# Nanobody design against an AlpA family phage regulatory protein

Target, an AlpA family phage regulatory protein: MEPTTRKLHNLKTVSSLLDMSAPTIYRRIKNDPNFPKPHLVGGNNFWTDAQINDYIERIESGCYSS

Starting nanobody, numbered sequentially: QVQLQESGGGLVQAGGSLRLSCAASGSFSRLIYMGWYRQAPGKEREQVAGIDSNGGTDYADSVKGRFTISRDNDTVYLQMNSLKPEDTAVYYCAAIDELGDGPDDDFDYWGQGTQVTVSS

The two are predicted to dock like this:
Amino acid sequence: MEPTTRKLHNLKTVSSLLDMSAPTIYRRIKNDPNFPKPHLVGGNNFWTDAQINDYIERIESGCYSS
Amino acid sequence: QVQLQESGGGLVQAGGSLRLSCAASGSFSRLIYMGWYRQAPGKEREQVAGIDSNGGTDYADSVKGRFTISRDNDTVYLQMNSLKPEDTAVYYCAAIDELGDGPDDDFDYWGQGTQVTVSS
Repeated sequence: MEPTTRKLHNLKTVSSLLDMSAPTIYRRIKNDPNFPKPHLVGGNNFWTDAQINDYIERIESGCYSS
Repeated sequence: QVQLQESGGGLVQAGGSLRLSCAASGSFSRLIYMGWYRQAPGKEREQVAGIDSNGGTDYADSVKGRFTISRDNDTVYLQMNSLKPEDTAVYYCAAIDELGDGPDDDFDYWGQGTQVTVSS
């Protein structure tokens, strides 16, 4: 986690952070309305820190509900 | 059914170039992500490059600056420049179909592969 900077993450980084392969990510983009969609920047796809964090928090909320 | 057919592989000397093509045919709807993967003998299949329907690309670190992925509708290309012996592998193309229902962790379609051999 990078507490002092906001970064853009490419597909490779998102894949590592979420432990998802590229096909999983793109299948989630098409099938899961809550999965963050990338932004096209200079010909490359990027996700923001906020998008990734919001998604993880949604998973944690569902995984730890009581 | 849907078929992905790779072409353009072959034998080339180090420093040379090859251009791979992958054409989709059959009853697919819209290919939202297409990629190139490669597998060398005794190694796991690894991602080389990918391109989505909006033109967004991604590359493995080992090929950045040397390989360029592009697409024209449902045909994807891989321009491979400055080839090295470590690029030797079978190259496969793969695709995600917008209306496909394949496994969550796999592509909907895979090609049969084309051999690329780079001699020193």

All structures and outcomes here were predicted by computation, and none was measured.

## Trial 1

The binder took two swaps: aspartate 52 to phenylalanine (CDR2) and glycine 100 to aspartate (CDR3). Asp52 had hydrogen-bonded to target Tyr26 and Asn45, and the Gly100 backbone to target Lys30.

Predicted affinity decreased. Phe52 lay against target Tyr26 and Ile29, while Asp100 only grazed Arg27 and Lys30. New hydrogen bonds from binder Asn54 and Asp58 apparently did not offset those lost.

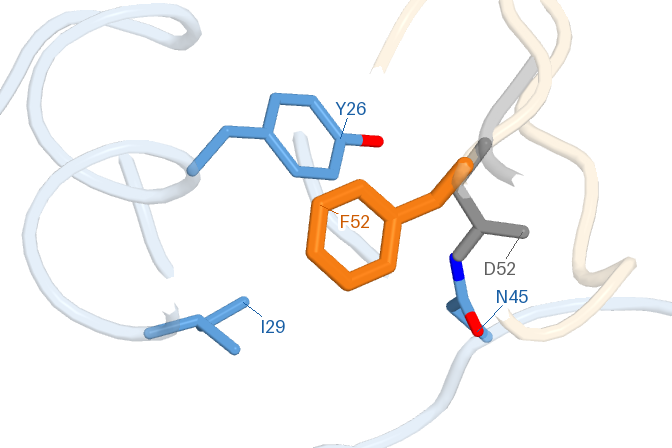
Aspartate 52 to phenylalanine near target Tyr26, Ile29 and Asn45, with the old side chain gray, the new one orange and target residues blue. Throughout, dashed lines are the polar contacts of just the one model drawn; only those that persist from model to model count as bonds in the text.

## Trial 2

In CDR2, asparagine 54 to tyrosine was paired with aspartate 58 to glutamate. Asn54 had skimmed target Leu40, and Asp58 had rested on Leu11.

The calculation disfavored the pair. Both larger side chains merely kept the old contacts, and binder Thr57 lost a hydrogen bond to target Gly43, a possible cause.

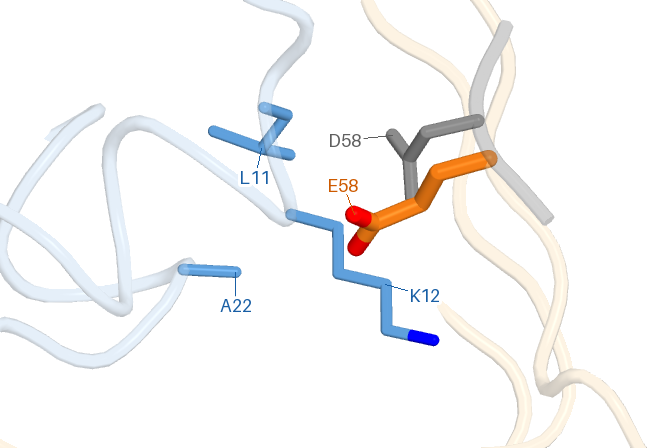
Aspartate 58 to glutamate, with target Leu11, Lys12 and Ala22.

## Trial 3

The CDR3 swaps were proline 103 to glutamate and phenylalanine 107 to leucine. The Pro103 backbone had bonded to target Arg27, and Phe107 had packed against Pro23.

Predicted affinity fell, and the complex could not be modelled reliably. Losing either proline's rigidity or the aromatic ring may have unsettled the loop.

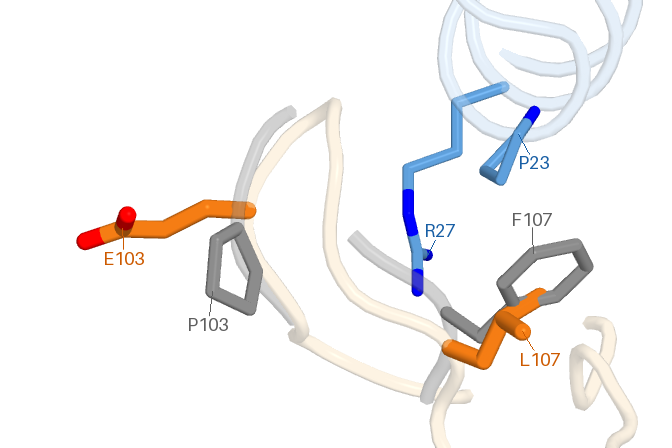
Phenylalanine 107 to leucine and proline 103 to glutamate, with target Pro23 and Arg27.

## Trial 4

Threonine 57 to glutamine (CDR2) came with phenylalanine 107 to tyrosine (CDR3). Thr57 had hydrogen-bonded to target Gly43 and Asn44, while Phe107 covered Pro23.

This variant was favored by the calculation and became the baseline. Gln57 kept only the backbone pairing with Gly43, and Tyr107 stayed on Pro23. Aromatic rings stack well on proline, but the contacts did not explain the gain.

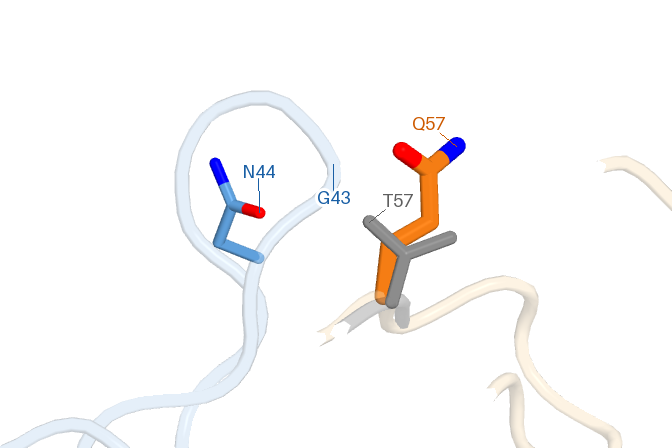
Threonine 57 to glutamine, beside target Gly43 and Asn44.

## Trial 5

A reversal, glutamine 57 to threonine, was combined with glycine 102 to tryptophan in CDR3. Gln57 had paired with the backbone of target Gly43, and Gly102 had brushed Arg27.

The calculation disfavored the combination. Thr57 recovered its bonds and Trp102 lay against target Arg27 and Arg28, but binder Ile32 and Asp97 lost contact with target Lys30. The bulky indole may have shifted the loop.

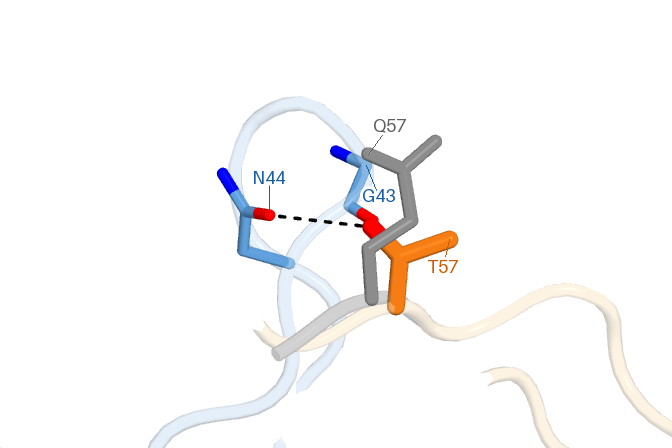
Glutamine 57 to threonine, beside target Gly43 and Asn44.

## Trial 6

CDR3 received aspartate 105 to histidine and tyrosine 107 to methionine. Asp105 had lightly touched target Ser21, Pro23 and Thr24, and Tyr107 had sat on Pro23.

Predicted affinity decreased sharply. His105 gained a backbone bond to Ser21 and Met107 still reached Pro23, though a flexible chain may cover proline less well than a flat ring.

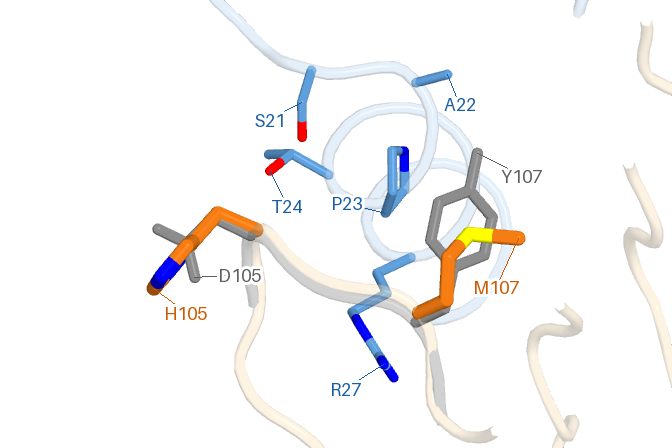
Tyrosine 107 to methionine and aspartate 105 to histidine, with target Ser21, Pro23, Thr24 and Arg27.

## Trial 7

Two acids entered CDR3: glycine 100 to aspartate and glycine 102 to glutamate. Gly100 had bonded through its backbone to target Lys30, and Gly102 had grazed Arg27.

The pair was disfavored by the calculation. Both contacts persisted, but neither acid formed a salt bridge, and binder Asp97, Pro103 and Asp104 each lost a backbone bond. The loop's shape may depend on glycine's flexibility.

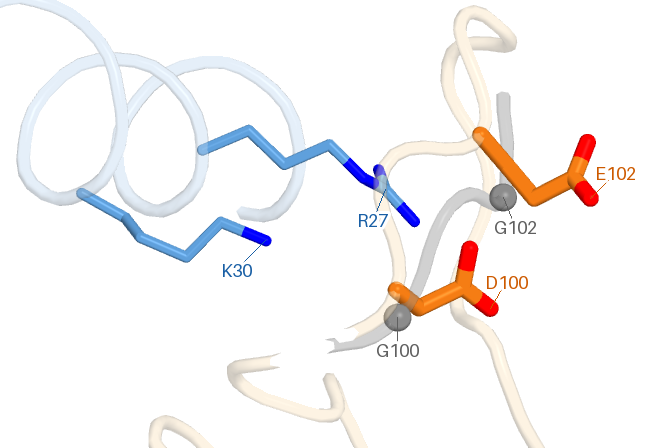
Glycine 100 to aspartate and glycine 102 to glutamate, near target Arg27 and Lys30.

## Trial 8

Asparagine 54 to aspartate accompanied aspartate 105 to tyrosine. Both old residues had made only glancing contacts, Asn54 with target Leu40 and Asp105 with Ser21, Pro23 and Thr24.

Predicted affinity increased, and both swaps joined the baseline. Asp54 remained peripheral, while new hydrogen bonds linked the Tyr105 backbone to target Ser21, binder Gln57 to Asn45, and binder Asp58 to Tyr26. These may have outweighed losing the bond from binder Asp52 to Tyr26 and the salt bridge from binder Asp61 to target Lys12.

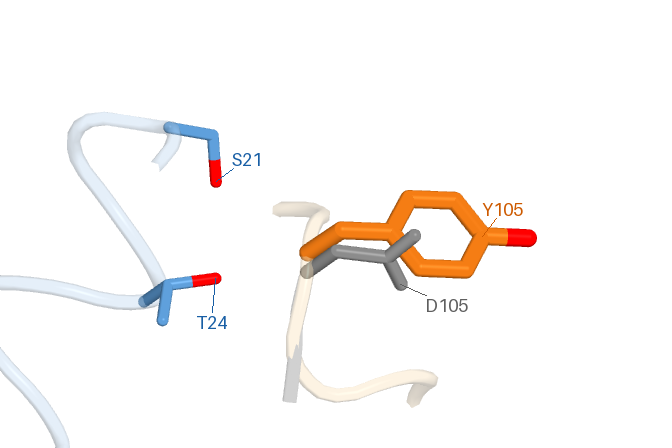
Aspartate 105 to tyrosine, with target Ser21 and Thr24.

## Trial 9

This trial combined glycine 55 to tyrosine (CDR2) with tyrosine 105 to asparagine. Gly55 had skimmed target Gly43, and the Tyr105 backbone had bonded to Ser21.

The calculation strongly disfavored it. Both contacts survived, but binder Asp58 stopped packing on target Tyr26. Replacing the glycine may have strained CDR2, or the ring at 105 may have mattered beyond its backbone bond.

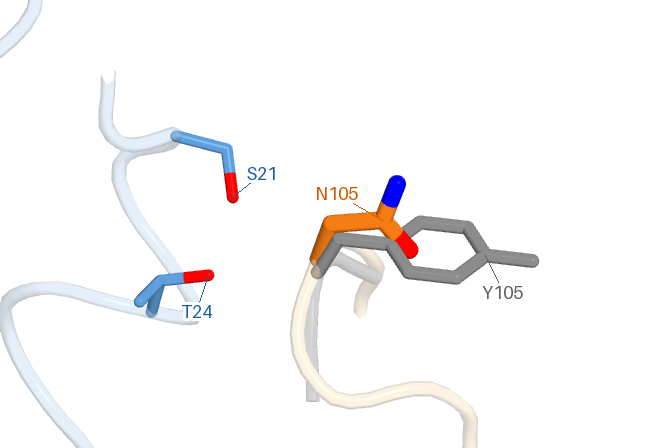
Tyrosine 105 to asparagine, with target Ser21 and Thr24.

## Trial 10

The swaps were tyrosine 59 to serine (CDR2) and glycine 102 to glutamine. Tyr59 had leaned on target Asn44, and Gly102 had just reached Arg27.

A large drop in predicted affinity followed. Ser59, probably too short, made no lasting contact, and Gln102 added nothing. Binder Asp58 also lost its packing on target Tyr26, and Asp104 a bond to target Thr24.

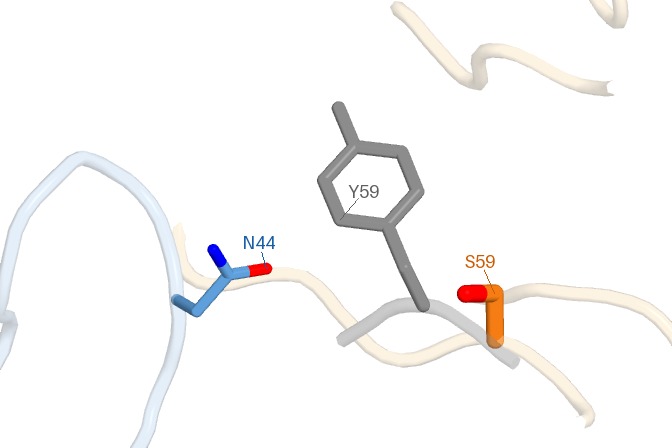
Tyrosine 59 to serine, beside target Asn44.

## Trial 11

One swap was made, isoleucine 96 to glutamine. This CDR3 residue had nestled against target Pro23 and Arg27.

Predicted affinity fell steeply, and no dependable binding pose emerged. The proline ring and the arginine's aliphatic stem likely need a hydrophobic partner, a role that a polar amide fills poorly.

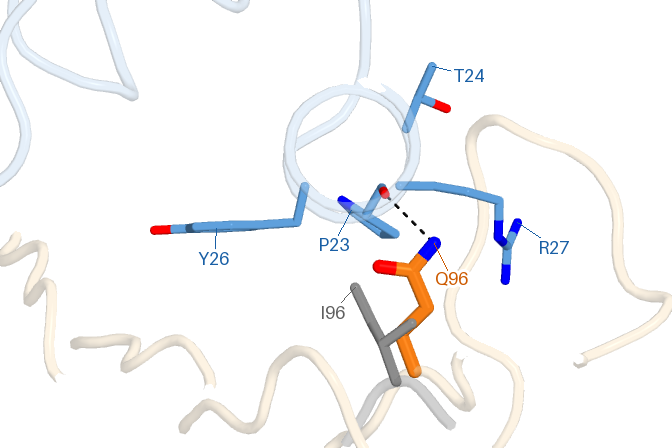
Isoleucine 96 to glutamine, among target Pro23, Thr24, Tyr26 and Arg27.

## Trial 12

Tyrosine 105 to glutamine was tested with tyrosine 107 to aspartate. The first ring-bearing residue had bonded through its backbone to target Ser21, and the second had covered Pro23.

The calculation heavily disfavored the variant and left its placement uncertain. A charged group at 107 probably suits the nonpolar proline badly, though either swap could have contributed.

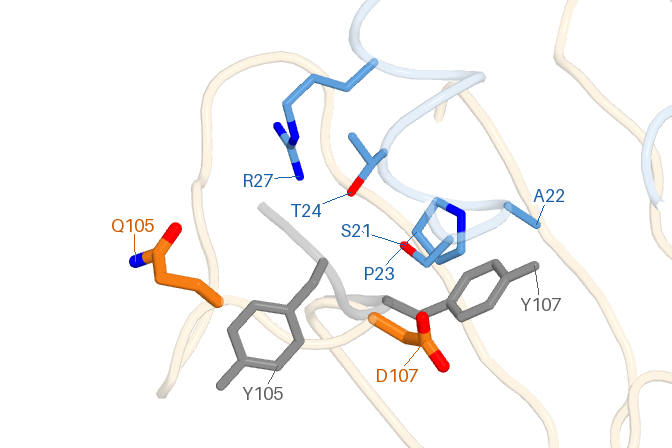
Tyrosine 107 to aspartate and tyrosine 105 to glutamine, with target Ser21, Pro23, Thr24 and Arg27.

## Trial 13

Tyrosine 33 to isoleucine (CDR1) was paired with aspartate 108 to leucine (CDR3). Tyr33 had packed against target Tyr26, and Asp108 had formed a salt bridge with Arg27.

Predicted affinity decreased greatly, with no trustworthy pose. Removing an aromatic contact and a charge pair together may have cost two anchors on the same target helix.

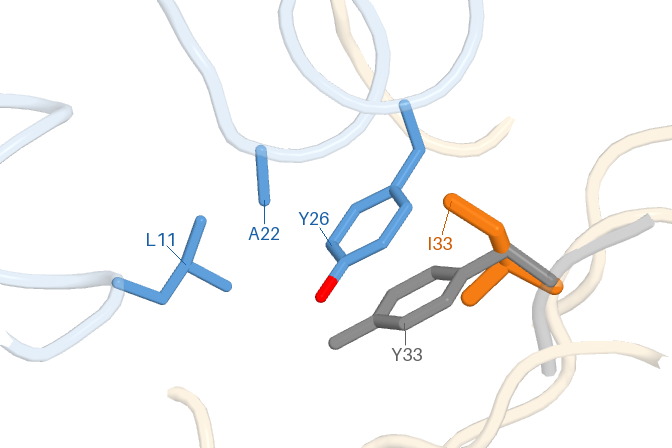
Tyrosine 33 to isoleucine, laid onto the earlier design's pose, with target Leu11, Ala22 and Tyr26.

## Trial 14

Aspartate 106 to glutamine was tested alone. The backbone of this CDR3 residue had hydrogen-bonded to target Arg27.

The calculation favored the swap, which was carried into the baseline. Gln106 kept that bond, while binder Asp104 lost some contact with target Thr24. The contacts offered no explanation, but removing a charge may have eased repulsion within the acidic loop.

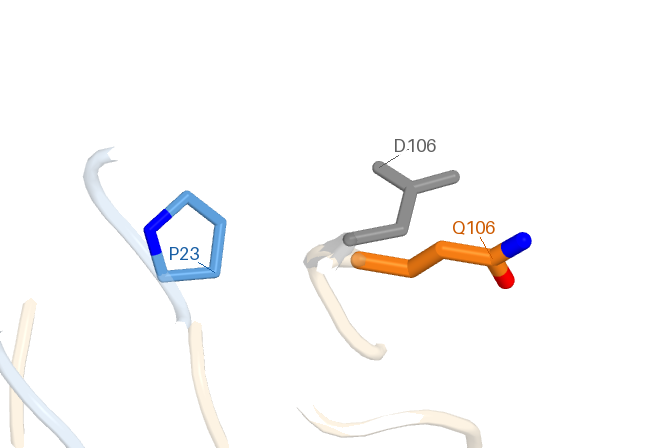
Aspartate 106 to glutamine, near target Pro23.

## Trial 15

Two residues grew: glycine 56 to tyrosine (CDR2) and tyrosine 105 to tryptophan. Gly56 had brushed target Leu40, Gly43 and Asn45, and Tyr105 had held its backbone bond to Ser21.

Predicted affinity dropped markedly, and the binder could not be placed with confidence. Either larger ring may have lacked room.

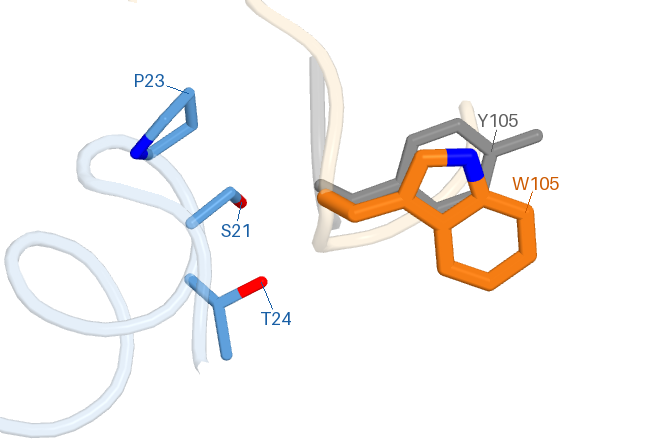
Tyrosine 105 to tryptophan, with target Ser21, Pro23 and Thr24.

## Trial 16

CDR2 received aspartate 52 to isoleucine and glutamine 57 to isoleucine. Asp52 had touched target Tyr26 and bonded to Asn45, while Gln57 had paired with the Gly43 and Asn45 backbones.

Predicted affinity was essentially unchanged, and the baseline stood. Ile52 packed against target Tyr26 and Ile29, and Ile57 kept the backbone pairing. New bonds, including a salt bridge from binder Asp54 to target Lys30, may have balanced the contacts lost by binder Tyr59 and Tyr105.

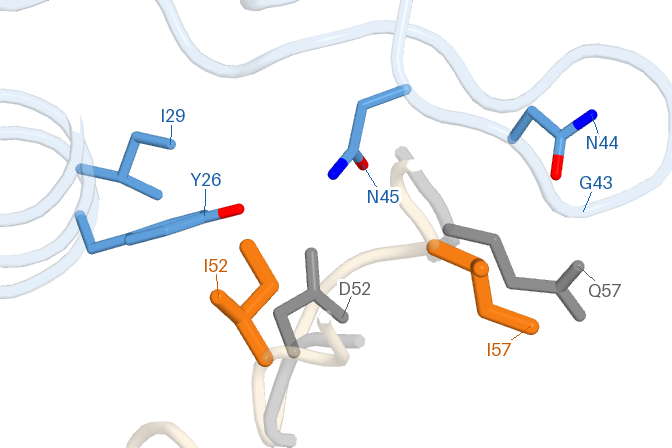
Glutamine 57 to isoleucine and aspartate 52 to isoleucine, with target Tyr26, Ile29, Gly43, Asn44 and Asn45.

## What the predictions favor

The best design came from trial 14 and carried Asp54, Gln57, Tyr105, Gln106 and Tyr107. Its interface was modelled confidently, and its predicted affinity was far above the start's.

Final nanobody: QVQLQESGGGLVQAGGSLRLSCAASGSFSRLIYMGWYRQAPGKEREQVAGIDSDGGQDYADSVKGRFTISRDNDTVYLQMNSLKPEDTAVYYCAAIDELGDGPDYQYDYWGQGTQVTVSS

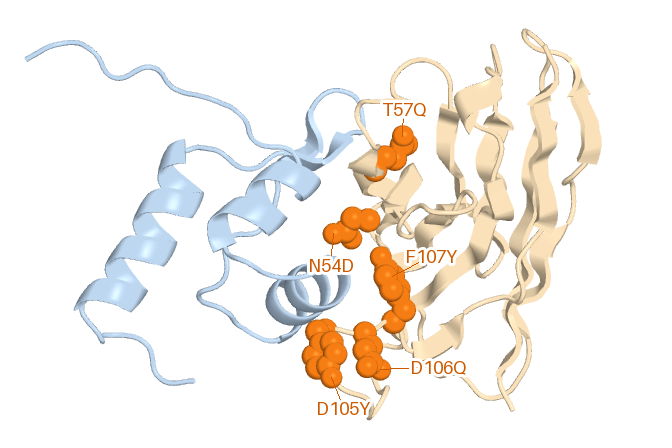
The final complex, with the target pale blue, the binder pale orange and side chains differing from the start as orange spheres.

On the target helix bearing Pro23, Tyr26 and Arg27, the predictions favor hydrophobic cover from binder Ile96 and, less certainly, aromatic rings at 33 and 107. Binder Asp104 and Asp108 supply salt bridges to target Arg28 and Arg27. At binder position 106, however, neutral glutamine is preferred to aspartate. Tyrosine appeared in the best designs at 105, where the backbone bonds to target Ser21.

Along target Gly43 to Asn45, binder position 57 pairs through its backbone and seems to accept varied side chains, while Tyr59 covers Asn44. Binder position 52 sits on target Tyr26 and may accommodate either aspartate or isoleucine.

The predictions argue against a polar residue at binder position 96, losing the rings at 33, 59 or 107, and replacing glycines 55, 56, 100 or 102. Only the first of these cautions rests on an isolated swap, and the others are inferred from pairs.